# Reviewing a nanobody against the Weissella Veg protein

The site on the Weissella Veg protein posed a mixed chemical problem. Acidic side chains, which are costly to strip of water, lay among hydrophobic ones on helices and a neighbouring strand, so a binder had to cover nonpolar surface while satisfying charged and backbone groups.

Target sequence: MPLELNEIKQQLDDHLGQQITLVTHESRHRTIEHQAIVRETFPAVFVLDLEQTGHEFDRASFSYTDILTENIEITFS

Starting nanobody: QVQLQESGGGLVQAGGSLTLSCAVSGLISSRYPMGWFRQAPGKEREFVAAINWSGDSTYYTDSVKGRFTISRDNAKNTVFLQMNSLKPEDTAVYYCAALKKLTGRLDNYDPDDYYWGQGTQVTVSS

Modelled complex:
């Protein structure tokens, strides 16, 4: 039973400003786990601040479809 | 985070009915897909039923289809499991669960993808 795109956005709206775990898939055999903060949620895309070394953050944007297609994974804390 | 409190468990005769409830609370109140799992003595925890936020999509394990109904009241942040035609094999601890992983799918059986309640015992006597 898949989530709908609006449900995905609702979940991210509810976690604005919160830390989450992001997993990106660099290849079939390589995944990267990031700690990130949900910064902004727009109708088609959302913005995360990705934690870097020394608690610096890089801003990245994704579509809600990226979650639906499992190009990225997000887990709440 | 999210807190889940089950209630409504107890002892019931075979063929009987029981309604489980799960109150959802916490510092971040979110619109989670919800489910019920159960664990019988000596067995692994198994999926029972799931419902999306709107309540218009539900899914059940085969052994409970037609007997169990999951529902939710979003105004009260409560999820229910109506259990009818209970059998001794339904005896288990029943756990409420909230899906914390945004995978686009609710067919994930990984227990690490959920927030869990403490469980409520259901015992069905013959």
């Amino acid at each position: 039973m898949p989530l709908e795109l609006n449900e995905i956005k609702q979940q991210l709206d509810d976690h604005l400003g919160q830390q989450i775990t992001l997993v990106t898939h660099e290849s079939r055999h390589r995944t990267i786990e990031h700690q990130a903060i949900v910064r902004e949620t727009f109708p088609a895309v959302f913005v995360l601040d990705l934690e870097q070394t020394g608690h610096e953050f890089d801003r990245a944007s994704f579509s809600y479809t990226d979650i639906l297609t499992e190009n990225i994974e997000i887990t709440f804390s | 985070q999210v807190q889940l409190q089950e209630s409504g468990g107890g002892l019931v005769q075979a063929g009987g009915s029981l309604t489980l409830s799960c109150a959802v609370s916490g510092l971040i109140s979110s619109r989670y897909p919800m489910g019920w799992f159960r664990q019988a003595p000596g067995k692994e925890r198994e999926f029972v039923a799931a419902i999306n936020w709107s309540g218009d999509s539900t899914y059940y394990t085969d052994s409970v289809k037609g007997r169990f109904t999951i529902s939710r009241d979003n105004a009260k942040n409560t999820v229910f499991l109506q259990m009818n035609s209970l059998k001794p094999e339904d005896t288990a601890v029943y756990y409420c669960a909230a899906l914390k992983k945004l995978t686009g799918r609710l067919d994930n059986y990984d227990p690490d993808d959920y927030y869990w309640g403490q469980g409520t015992q259901v015992t069905v006597s013959s």

All structures and binding effects described here were computed, and none was measured. Numbering is sequential along each chain and follows no antibody scheme. A script chose the swaps, all in the nanobody, and each step was compared with the baseline, the best design up to then.

## Step 1: threonine in place of Tyr109

Tyr109, in CDR3, had no stable contact with the target. Predicted binding was improved, and the swap entered the baseline. Threonine made no lasting contact either, while binder Arg105 and Leu106 let go of target Glu70 and Met1, so the contacts did not explain the gain.

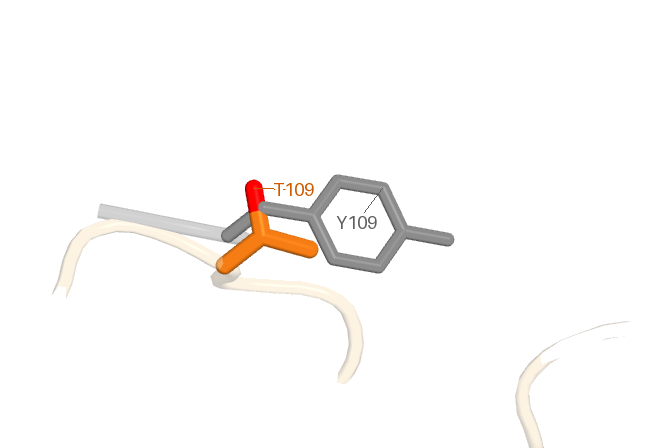
Threonine in place of Tyr109, with no target residue near enough to draw; close-ups show old side chains gray, new ones orange and target residues blue. Here and below, any dashes link polar atoms that lie close in one sampled model; the text goes by what most predictions agree on, which may be fewer bonds.

## Step 2: isoleucine in place of Ser30 and Thr103, leucine in place of Gly104

Ser30 grazed target Asp14 and His15, Thr103 brushed target Leu3 and Ile67, and Gly104 lay near the target's N-terminus and Leu68. The variant was far less likely to bind, by the model. It had no reliable placement, perhaps because the larger side chains lacked room.

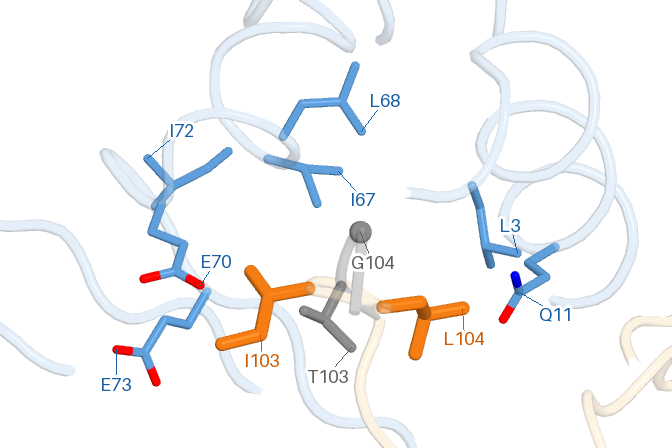
Leucine in place of Gly104 and isoleucine in place of Thr103, near target Leu3, Ile67 and Leu68.

## Step 3: serine in place of Trp53, aspartate in place of Tyr59

In CDR2, Trp53 lightly touched target Glu7 and Gln10, and Tyr59 had no regular partner. Predicted binding was reduced. Ser53 hydrogen-bonded to target Glu7 and binder Arg31 settled against target Asp14, gains that left the decline unexplained.

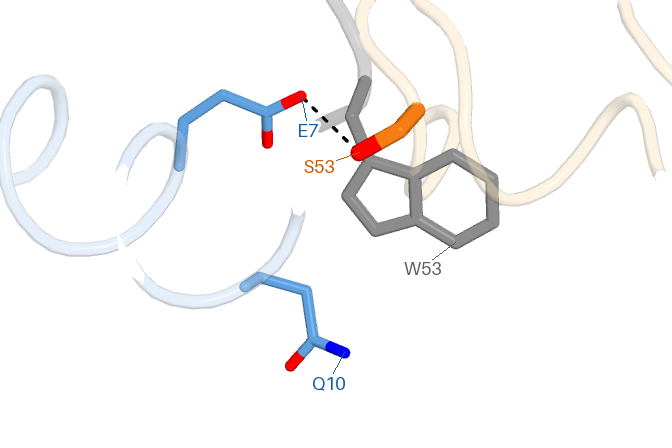
Serine in place of Trp53, beside target Glu7 and Gln10.

## Step 4: valine in place of Leu102, aspartate in place of Arg105

Leu102 of CDR3 nestled among target Ile8, Gln11, Leu12, Ile67, Ile74 and Phe76, pairing its backbone with Ile74. Arg105 skimmed target Pro2 and Glu70. Predicted binding was essentially unchanged, and the baseline stayed. Valine lost Gln11 and Leu12 but kept the other packing and the backbone bond, which apparently sufficed. Asp105 found no lasting partner.

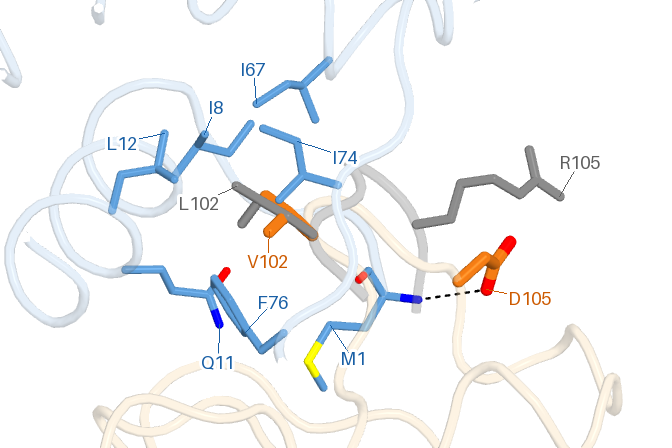
Valine in place of Leu102 and aspartate in place of Arg105, with target Ile8, Ile67, Ile74 and Phe76.

## Step 5: leucine in place of Arg31, valine in place of Ser57, glutamine in place of Leu102

Arg31 of CDR1 leaned on target Gln10 and held Asp14 by a salt bridge and a backbone hydrogen bond. Ser57 grazed the target's N-terminus, and Leu102 filled the hydrophobic pocket. The modelled interaction became much weaker, and no trustworthy complex emerged. Burying a polar amide was a plausible cause, though the swaps were not separated.

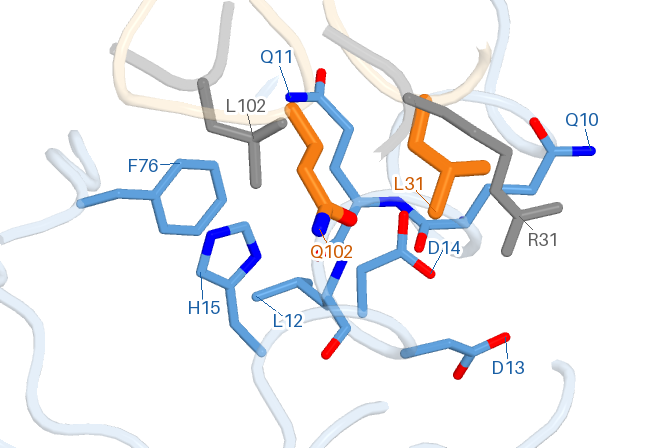
Glutamine in place of Leu102 and leucine in place of Arg31, overlaid on the earlier pose near target Leu12, Asp14 and Phe76.

## Step 6: serine in place of Trp53, aspartate in place of Tyr59 and Leu99

Trp53 brushed target Glu7 and Gln10, Tyr59 had no stable contact, and Leu99 of CDR3 just reached target Gln11. The variant was predicted to bind more tightly, and all three swaps were kept.

The nanobody shifted, and Ser53 made backbone and side-chain hydrogen bonds to target Glu7. Binder Arg31 lost its salt bridge but lay against target Asp14 and His15. Only Asp99 distinguished this variant from step 3, so it made the difference in this combination. Having no steady contact itself, it probably acted through loop shape or orientation.

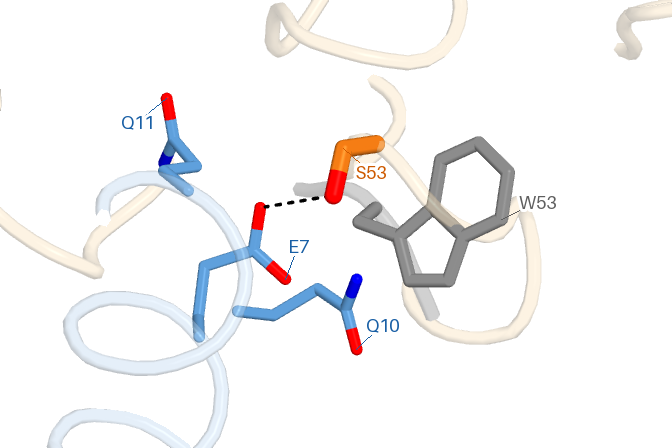
Serine in place of Trp53, with target Glu7, Gln10 and Gln11.

## Step 7: tyrosine in place of Arg105

Arg105 now rested on target Glu4. The predicted effect was strongly negative. Tyrosine moved onto target Pro2, and its loop neighbours gained hydrogen bonds to the backbone of target Met1 and Leu3. Losing a positive charge near acidic residues might have mattered, but aspartate had been tolerated here in step 4, so the cause remained unclear.

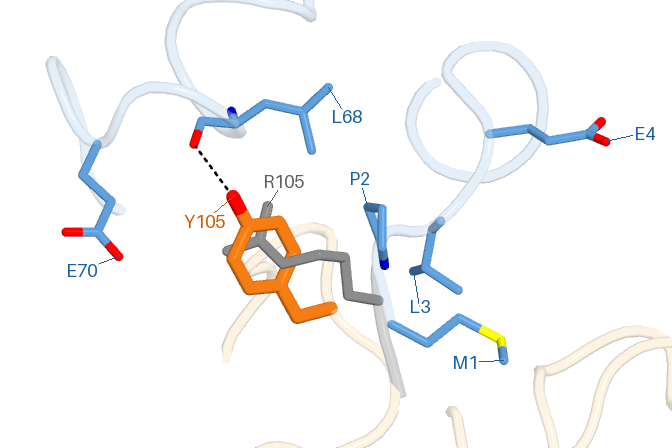
Tyrosine in place of Arg105, near target Pro2, Glu4 and Glu70.

## Step 8: valine in place of Tyr32, tryptophan in place of Arg105

Tyr32 of CDR1 lay against target Phe76 and hydrogen-bonded to the Ser77 backbone, while Arg105 met target Glu4. Predicted binding was greatly reduced. The model could not place the variant with confidence, possibly because position 32 lost its ring and position 105 again carried a bulky aromatic.

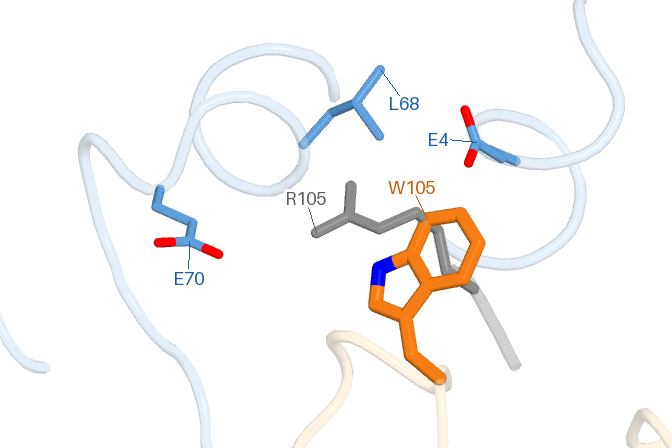
Tryptophan in place of Arg105, overlaid on the earlier pose beside target Glu4, Leu68 and Glu70.

## Step 9: arginine in place of Ser53, tyrosine in place of Arg105

Ser53 hydrogen-bonded to target Glu7, and Arg105 touched target Glu4. The variant was predicted to bind much more weakly. Arg53 formed salt bridges with target Glu7 and Asp14, and Tyr105 met target Leu68, but binder Tyr32 left target Phe76. Tyr105 alone had been costly, so Arg53 was not necessarily at fault.

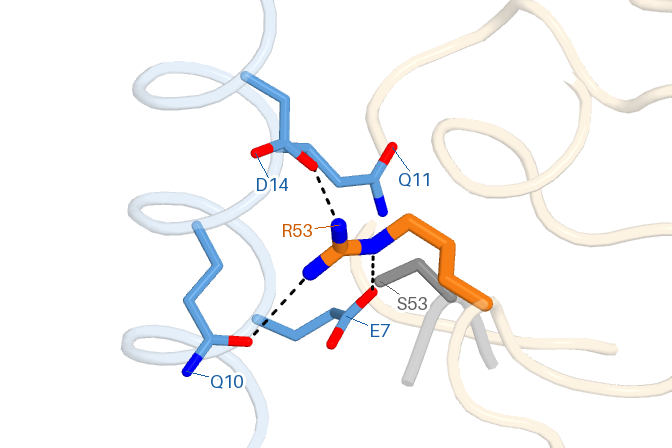
Arginine in place of Ser53, with target Glu7, Gln10, Gln11 and Asp14.

## Step 10: tryptophan in place of Arg31, asparagine in place of Asp112

Arg31 lay on target Asp14 and His15 and hydrogen-bonded to the Asp14 backbone. Asp112 of CDR3 had no stable contact. The modelled interaction became stronger, and both swaps joined the baseline.

Trp31 spread over target Asp14, His15 and Gln18, with a backbone hydrogen bond to Gln11. Binder Tyr32 and Asn52 gained packing on target His15 and Glu7, respectively. The broad ring probably suited this end of the helix, although Asn112, without making contact, may have helped by removing negative charge.

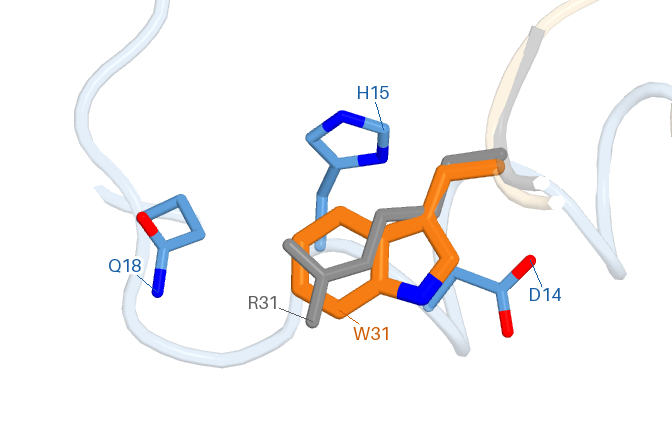
Tryptophan in place of Arg31, beside target Asp14, His15 and Gln18.

## Step 11: leucine in place of Lys101

Lys101 of CDR3 ran alongside target Glu73 and formed a salt bridge with it. By the model, the variant was far less likely to bind. No dependable arrangement was found, suggesting that a hydrocarbon side chain could not replace this charge pair on the strand.

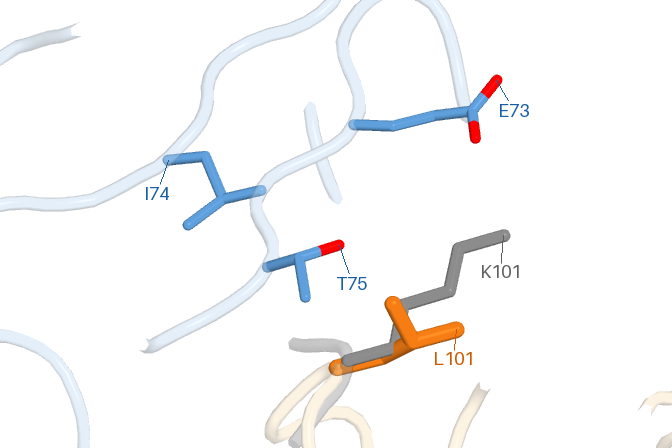
Leucine in place of Lys101, overlaid on the earlier pose near target Glu73, Ile74 and Thr75.

## Step 12: aspartate in place of Gly104

Gly104 made glancing contact with target Glu4, Glu7 and Ile8. Predicted binding fell sharply, leaving no credible pose. A carboxylate beside those glutamates would probably be repelled, and any side chain might crowd the loop, which would also fit step 2.

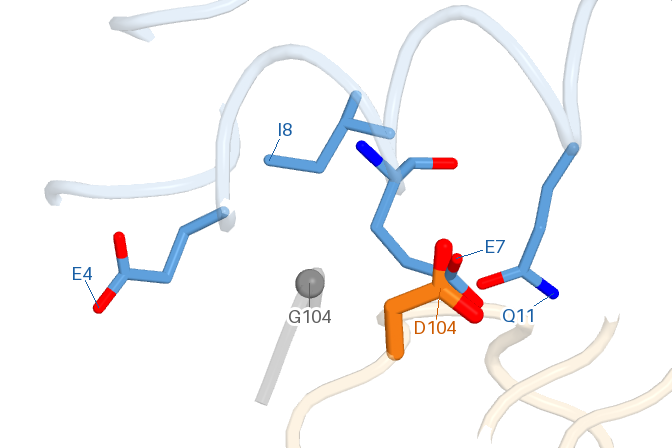
Aspartate in place of Gly104, overlaid on the earlier pose near target Glu4, Glu7 and Ile8.

## Step 13: arginine in place of Lys100 and Thr103, asparagine in place of Leu102

Lys100 touched target Thr75 and paired backbones with Phe76. Leu102 occupied the pocket, and Thr103 skimmed target Ile8, Ile67 and Leu68. The modelled interaction became far weaker, with no reliable docking. As in step 5, a polar amide in the pocket was suspect, though the arginines may have contributed.

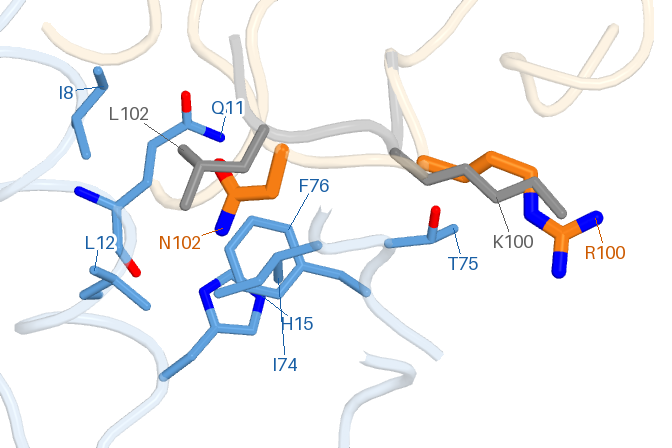
Asparagine in place of Leu102 and arginine in place of Lys100, overlaid on the earlier pose with target Ile74, Thr75 and Phe76.

## Step 14: phenylalanine in place of Trp31, arginine in place of Ser57

Trp31 covered target Asp14, His15 and Gln18, while Ser57 of CDR2 grazed target Leu3. The predicted effect was strongly negative. Arg57 gained salt bridges to target Glu4 and Glu7, but Phe31 missed Gln18, binder Tyr32 lost its packing, and binder Asp56 came close to the like-charged Glu7. These disruptions apparently outweighed the new bridges.

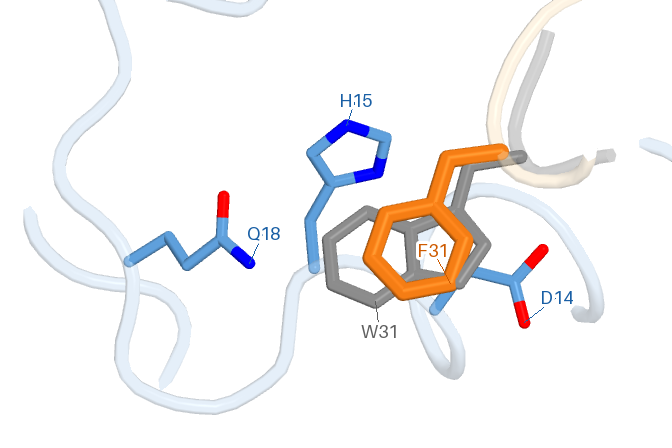
Phenylalanine in place of Trp31, with target Asp14, His15 and Gln18.

## Step 15: asparagine in place of Trp31, leucine in place of Tyr32, serine in place of Arg105

Trp31 and Tyr32 together covered target Asp14, His15, Gln18 and Phe76, and Arg105 now formed a salt bridge with target Glu70. Predicted binding was greatly reduced. The variant's position was uncertain, plausibly because the aromatic packing and the bridge were removed together.

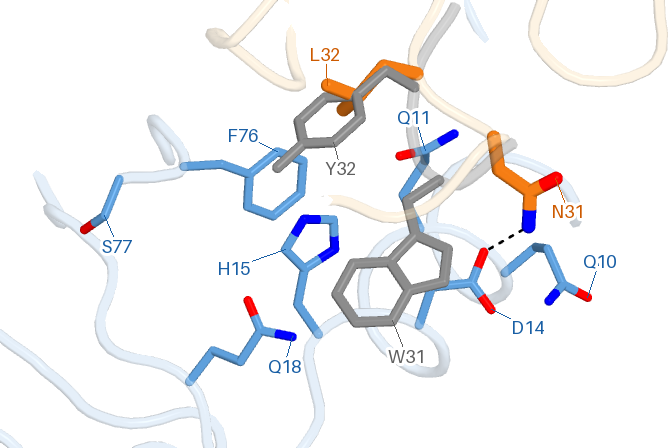
Asparagine in place of Trp31 and leucine in place of Tyr32, near target Asp14, His15 and Phe76.

## Step 16: serine in place of Ile28, arginine in place of Trp31 and Lys100

Ile28 of CDR1 had no lasting contact, Trp31 sat over target Asp14, His15 and Gln18, and Lys100 lay along target Thr75 and Phe76. The variant was predicted to bind much more weakly. Arg100 kept the strand contacts and Arg31 bridged to Asp14, but the nanobody moved, and its Tyr32, Pro33 and Asn52 lost contacts. Removing the tryptophan may have unsettled them.

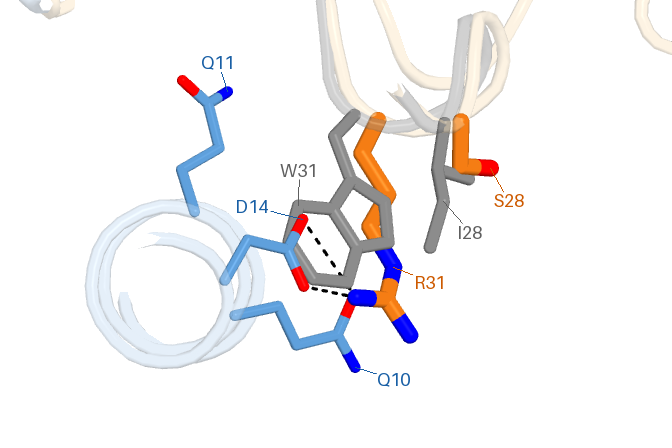
Arginine in place of Trp31 and serine in place of Ile28, with the old binder overlaid on the new pose near target Gln10, Gln11 and Asp14.

## Step 17: proline in place of Ser30, phenylalanine in place of Tyr115

Ser30 brushed target Asp14, and Tyr115 of CDR3 hydrogen-bonded to the backbone of target Ser77. The modelled interaction became weaker. Pro30 pressed on target Asp14 and His15, while binder Trp31 lost its hold on target Gln11 and His15. Phe115 touched Ser77 without bonding. Either the stiffer loop or the missing hydroxyl could have been responsible.

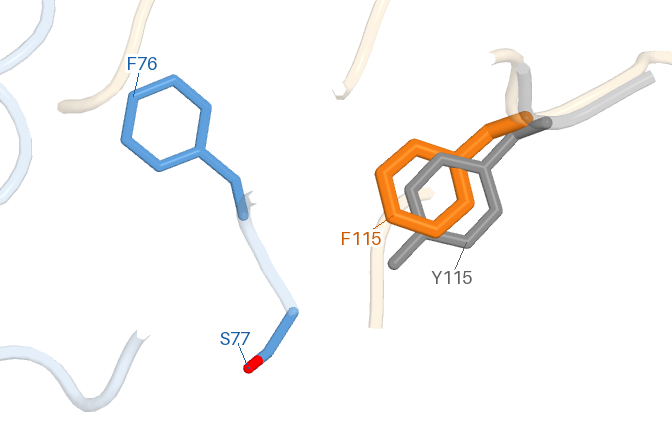
Phenylalanine in place of Tyr115, beside target Phe76 and Ser77.

## The resulting design

The best design came from step 10 and carried Trp31, Ser53, Asp59, Asp99, Thr109 and Asn112. It was predicted to bind far more tightly than the starting nanobody, with a confidently modelled interface.

Final sequence: QVQLQESGGGLVQAGGSLTLSCAVSGLISSWYPMGWFRQAPGKEREFVAAINSSGDSTDYTDSVKGRFTISRDNAKNTVFLQMNSLKPEDTAVYYCAADKKLTGRLDNTDPNDYYWGQGTQVTVSS

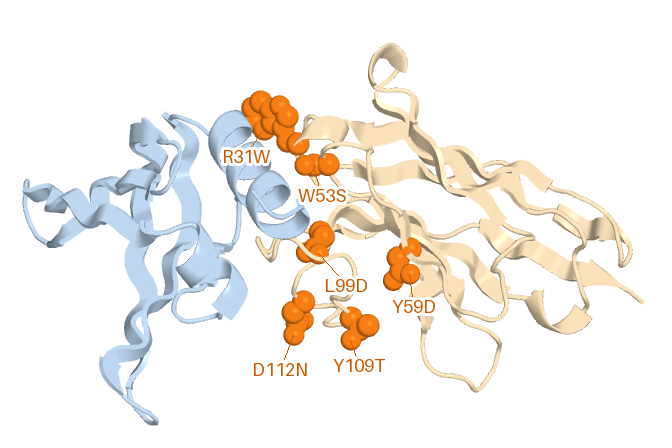
The whole final complex, with the target pale blue, the binder pale orange and side chains that differ from the start as orange spheres.

## What this target wants

The predictions favored a CDR3 paired with the target strand through the backbone of positions 100 and 102. They called for an aliphatic side chain at 102 in the pocket, lysine at 101 opposite target Glu73, and glycine at 104. Arginine at 105 could reach target Glu70, though its charge was not always needed.

Along the helix, they favored binder Trp31 and Tyr32 around target His15, and a small hydrogen-bonding serine at 53 facing target Glu7, which succeeded only alongside Asp99.

The clearest swaps to avoid were leucine at 101, aspartate at 104 and tyrosine at 105. Combined swaps also argued against polar amides at 102 and smaller side chains at 31 and 32. Added salt bridges did not rescue predicted binding when the CDR1 contacts were disturbed.